A minibinder against a bacterial DUF4280 domain-containing protein

The target, a bacterial DUF4280 domain-containing protein, has this sequence: MPLAVCMGAMCACSFGASPSTLIVTPENRTMDGAMPAATIMDSVPMKNILPFGMCSSMANPTVAAATAAALGVLTPMPCIPVITGPWFPGSATVLIGNKPALNQSCKAMCAWGGVIQITNPGTTNVQIP

The starting design, a minibinder of 63 residues, has this one: DEFKNAVNRARRALESDGYIIIPYMERSDKYAVFYLRRKNDYYIFTIFRIKGKLIMVLPRIPQ

The site is largely nonpolar. It includes a helical stretch of the target, bearing P61, T62, A65, A66, A69 and A70, and loops that present M46, L71, M77, P78, I80, V82 and W112. The binder meets it with three strands and nearby loops. Its first strand lays Y31 and V33 on target P78 and I80. Its second puts I44 on target I80, and T46 and F48 against the helix, which I55, V57 and P59 of the third strand also touch. All structures and outcomes here are computed, and experiments might show something different.

For binding to the target, P59I is predicted to be about neutral. Isoleucine rests on target P61 as the proline does, while binder V33 shifts from target I80 to P78 and binder Y24 loses target I80. Either nonpolar side chain seems acceptable here. The starting design is retained.

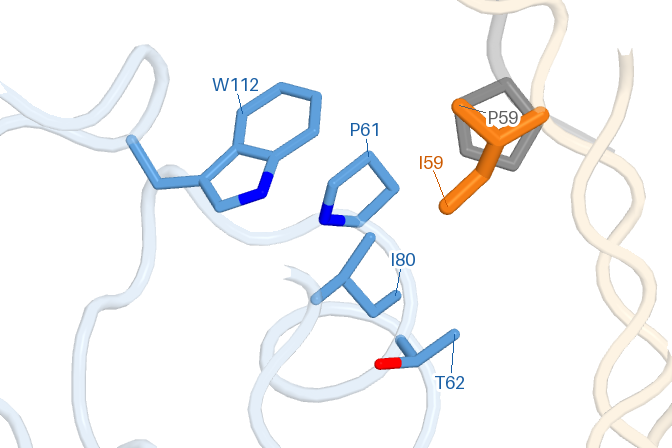
P59I is shown near target P61, T62, I80 and W112, with the old side chain gray, the new one orange and target residues blue. Each close-up shows one of several predicted models, with close polar atoms joined by dashes; a bond that most other predictions lack is treated as absent in the text.

Following Y24G+Y31L+I50Y+P59Y, the target is expected to be bound far more weakly than by the best design so far. The variant cannot be placed reliably, so its contacts are unknown. It removes the rings that meet target M46, I80 and P78 and adds bulky ones beside the target helix. Either change could be costly, and the variant is dropped.

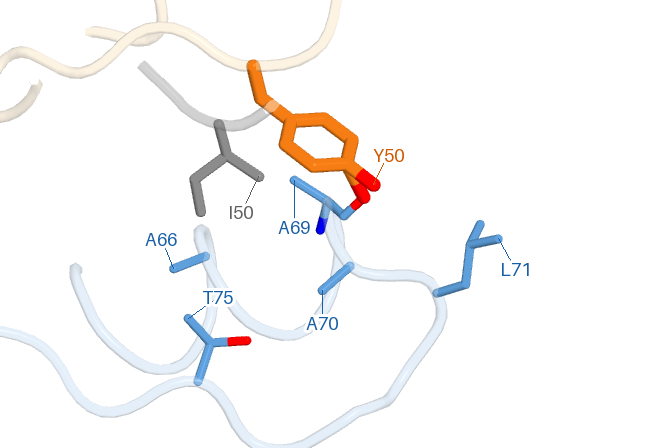
I50Y is shown with target A66, A69, A70, L71 and T75.

Compared with the best design so far, K51R is predicted to bind better. The lysine, in a binder loop, has no stable partner, whereas arginine lies against target L71; binder V33 also gains target P78. Arginine's longer reach and flat guanidinium group probably help it cover the leucine. K51R is carried forward.

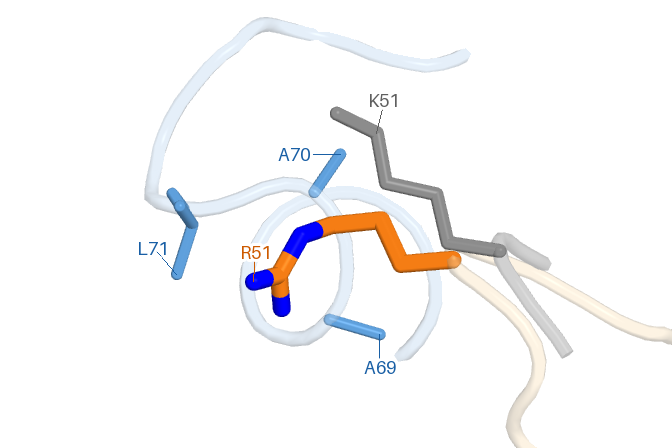
K51R is shown with target A69, A70 and L71.

In predicted binding, F48M+P62F makes the binder inferior to the best design so far. Methionine keeps target A66 and M77 but loses A65. In the binder's tail, phenylalanine gives up the proline's contact with target W112 and only grazes target P45. Gains elsewhere, including binder I61 on target W112, apparently do not compensate, and neither replacement is kept.

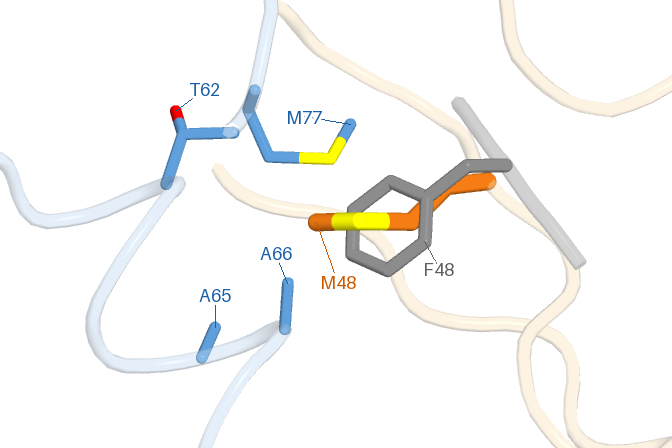
F48M is shown with target T62, A65, A66 and M77.

Computed binding strength for Y31W+I44V is lower than for the best design so far. Tryptophan still meets target P78, valine still meets target I80, and binder T46 gains a hydrogen bond to target T62. The contacts do not explain the decline, although the shorter valine may cover I80 less fully. The pair is set aside.

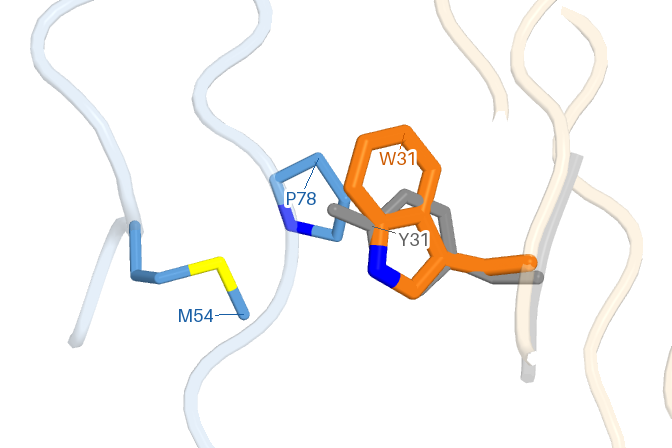
Y31W is shown with target M54 and P78.

For binding, I44F+I50L is predicted to be strongly detrimental. Both second-strand positions keep their target partners, I80 for position 44 and A66, A69 and A70 for position 50. However, binder V33 loses target I80, and binder I55 loses target A69. Exchanging the strand-favoring isoleucines for other shapes may disturb their neighbors' fit. Both isoleucines stay.

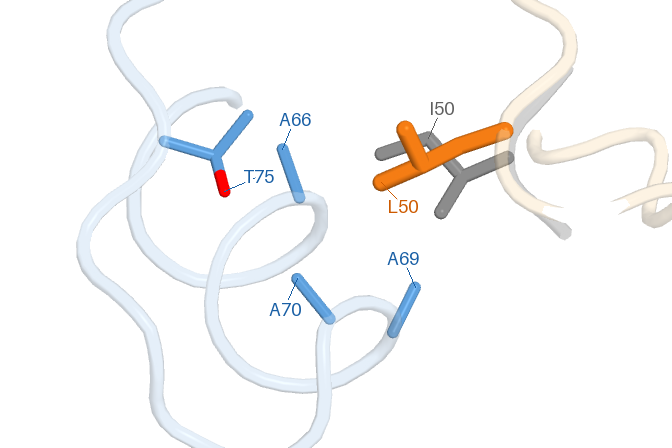
I50L is shown with target A66, A69, A70 and T75.

Following Y31I+R51A+I55L+P59Y, the target is expected to be bound much less well than by the best design so far. No dependable arrangement of the complex emerges. The original residues touch target P78, L71, A69 and P61, respectively, so much of the interface changes at once. Losing the arginine plausibly contributes. Nothing is carried forward.

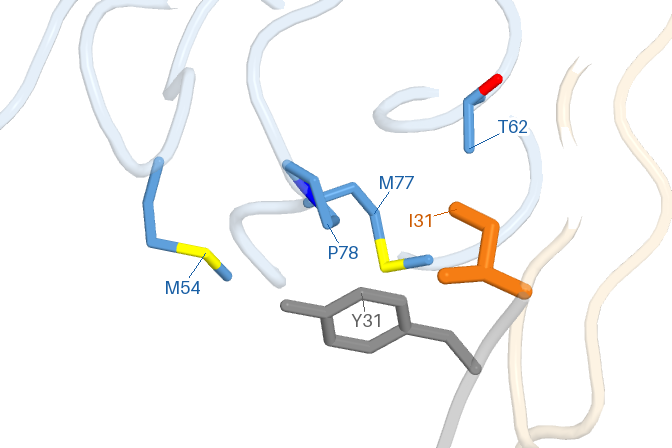
Y31I is shown with target M54, T62, M77 and P78.

Against the best design so far, E26K+R51Y+V57M+P59K is predicted to bind far worse, and its position on the target is uncertain. Beforehand, binder E26 skims target P78 from a loop, R51 meets target L71, and V57 and P59 share target P61. A charged lysine may suit that nonpolar ring poorly, but its effect is not isolated. The variant is discarded.

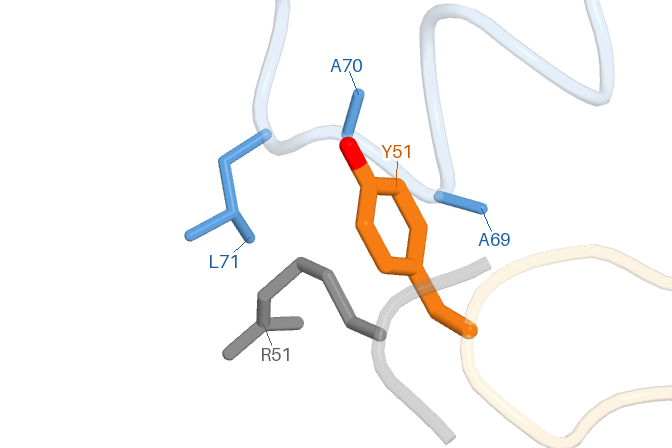
R51Y is shown with target A69, A70 and L71.

In modelled binding, R51Y+I55V leaves the binder inferior to the best design so far. Tyrosine settles on target A70 instead of L71, the shorter valine only brushes target A65 and A69, and binder I50 loses target A66 and A69. Alanines offer just a methyl group, so covering them probably depends on the reach of the binder's side chains. Neither replacement stays.

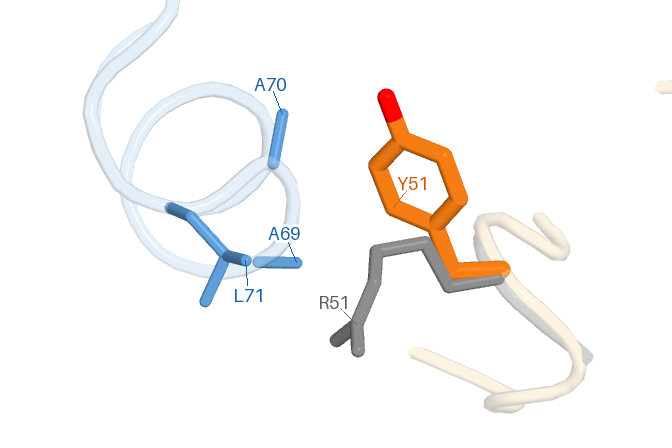
R51Y is drawn beside target A69, A70 and L71.

Predicted binding strength for T46S is lower than for the best design so far. Serine remains against target T62 and adds a hydrogen bond to it, and binder F48 also reaches that residue, so the contacts alone do not explain the result. Threonine's extra methyl group may fill space, or its branching may steady the second strand. T46 is retained.

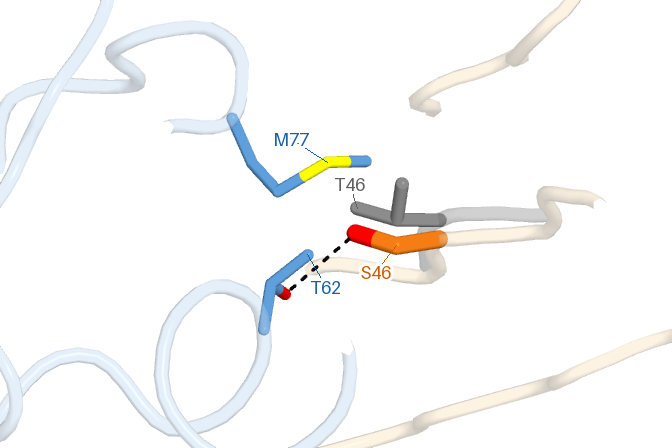
T46S is shown with target T62 and M77.

For binding, V33D+I50L is predicted to be highly detrimental, and no reliable complex results. Binder V33 normally covers target P78 and I80, while I50 lies on the target's helical alanines. Burying an aspartate against nonpolar residues would carry a large desolvation cost, although I50L may share the blame. The variant is dropped.

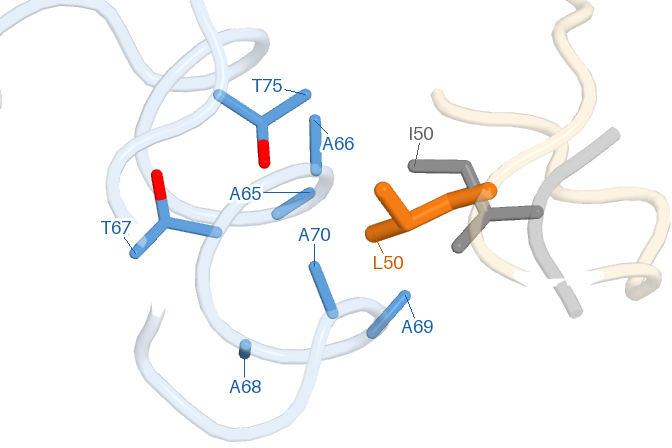
I50L is shown near target A65, A66, A69, A70 and T75, with the variant laid onto the earlier design's pose.

Following I44V+F48M+I50L+P62G, the target is expected to be held far more weakly than by the best design so far. This variant also lacks a trustworthy placement. It reshapes the second strand where that meets target I80, M77 and the helix, and removes the proline beside target W112. Looser packing and a more flexible tail may add up. None of it is kept.

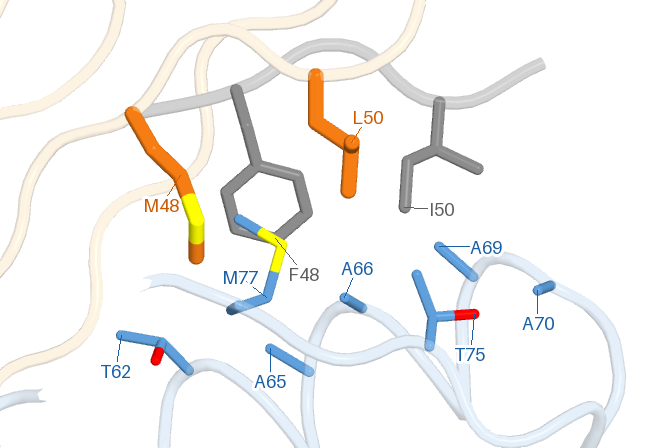
F48M and I50L are shown with target T62, A65, A66, A69, A70, T75 and M77.

Compared with the best design so far, Y31W+K53R+P59I+I61P is predicted to bind better. W31 spans target M77 as well as P78, and I59 reaches target W112 as well as target P61. On the third strand, R53 grazes target A69 where lysine has no steady partner, and the binder's new P61 keeps the contact with target V82. Binder T46 gains a hydrogen bond to target T62, while V57 leaves target P61. Broader nonpolar coverage may explain the gain, but Y31W and P59I appear earlier without benefit, so credit belongs to the combination. All four are carried forward.

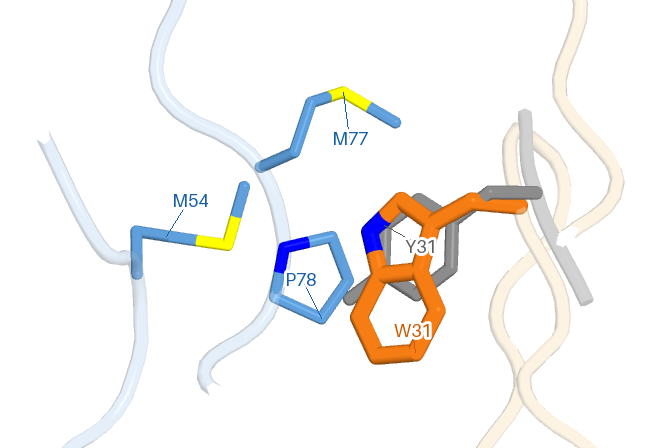
Y31W is shown with target M54, M77 and P78.

In predicted binding, W31Y+R51K makes the binder inferior to the best design so far. Tyrosine keeps target P78 but trades M77 for M54. Lysine only skims target A69 and A70, where arginine rests on A70 and L71. This agrees with the earlier preference for arginine, though it leaves tryptophan's own contribution open. W31 and R51 stay.

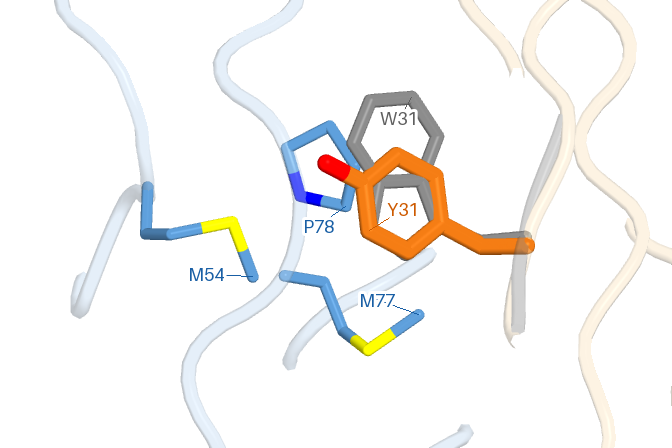
W31Y is shown with target M54, M77 and P78.

Computed binding strength for E26Q+I59A is lower than for the best design so far. Where glutamate only brushes target P51, glutamine meets target M46 and P51 and hydrogen bonds to the backbone of target C79. Binder Y35 also gains a hydrogen bond, to the backbone of target P81. Alanine, however, keeps target P61 and loses W112, and binder V33 loses target P78. The lost nonpolar contact may outweigh the new bonds, which must compete with water. The pair is set aside.

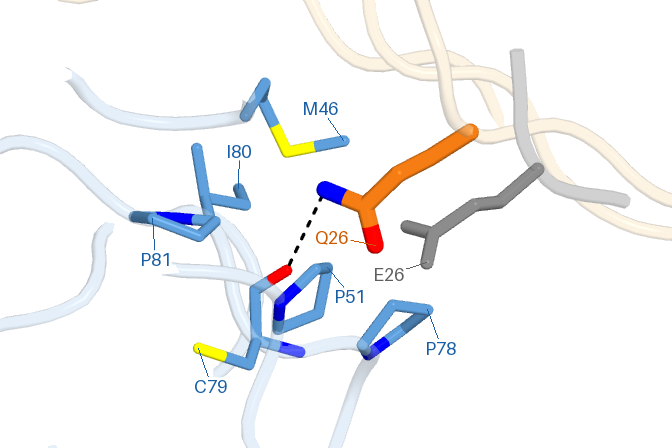
E26Q is shown with target M46, P51, P78, C79, I80 and P81.

For binding to the target, S16R+I22E is predicted to be beneficial. Position 16, in the binder's first helix, and position 22, in a loop, have no lasting contact with the target before or after, so contacts do not explain the gain. Arginine favors a helix more than serine does, and glutamate suits solvent better than isoleucine, so the effect may act through the binder's own fold. Both are kept.

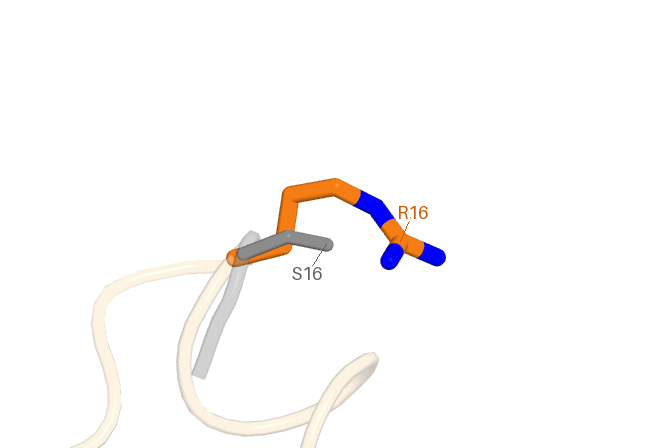
S16R is shown with no target residue close enough to be drawn.

The best design overall carries S16R+I22E+Y31W+K51R+K53R+P59I+I61P. Its interface is modelled with confidence, and it is predicted to bind far better than the starting design. Its sequence is: DEFKNAVNRARRALERDGYIIEPYMERSDKWAVFYLRRKNDYYIFTIFRIRGRLIMVLIRPPQ

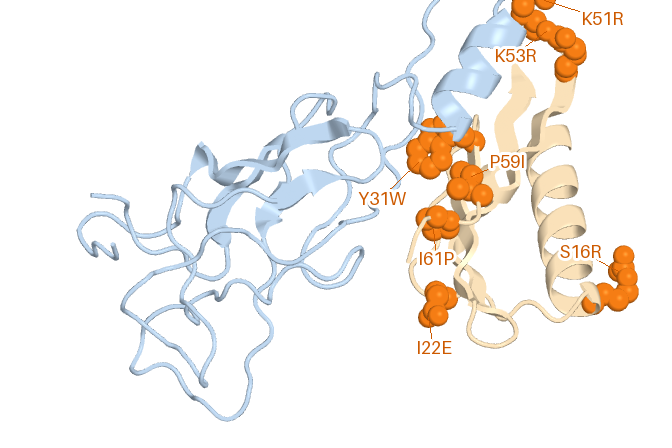
The whole final complex is shown with the target pale blue, the binder pale orange and side chains that differ from the start as orange spheres.

The predictions favor a binder that lays a closely fitted nonpolar sheet across the target's helix and loops. On the loop side, binder W31, V33 and I44 cover target P78 and I80, while Y24 and Y35 meet target M46. On the helix side, the ring of binder F48 bridges target T62, A65, A66 and M77, and I50 meets target A70. Binder position 46 is better served by threonine than serine, although both can hydrogen bond to target T62.

At the edges, the predictions favor reach. Arginine at binder position 51, against target L71, is the one gain shown by a single replacement. Supported only as part of a group are binder R53, which finally lies on target A69 and hydrogen bonds to its backbone, I59 between target P61 and W112, and binder P61 on target V82. The charged pair of replacements at binder positions 16 and 22 is favored away from the interface.

The changes to avoid, mostly judged from combinations, are charge at binder positions 33 and 59, loss of the aromatic rings at 24, 31 and 48, and reshaping of the isoleucines at 44, 50 and 55 or the proline at 62. On this surface, an added hydrogen bond is no assurance of better predicted binding when nonpolar bulk is given up with it.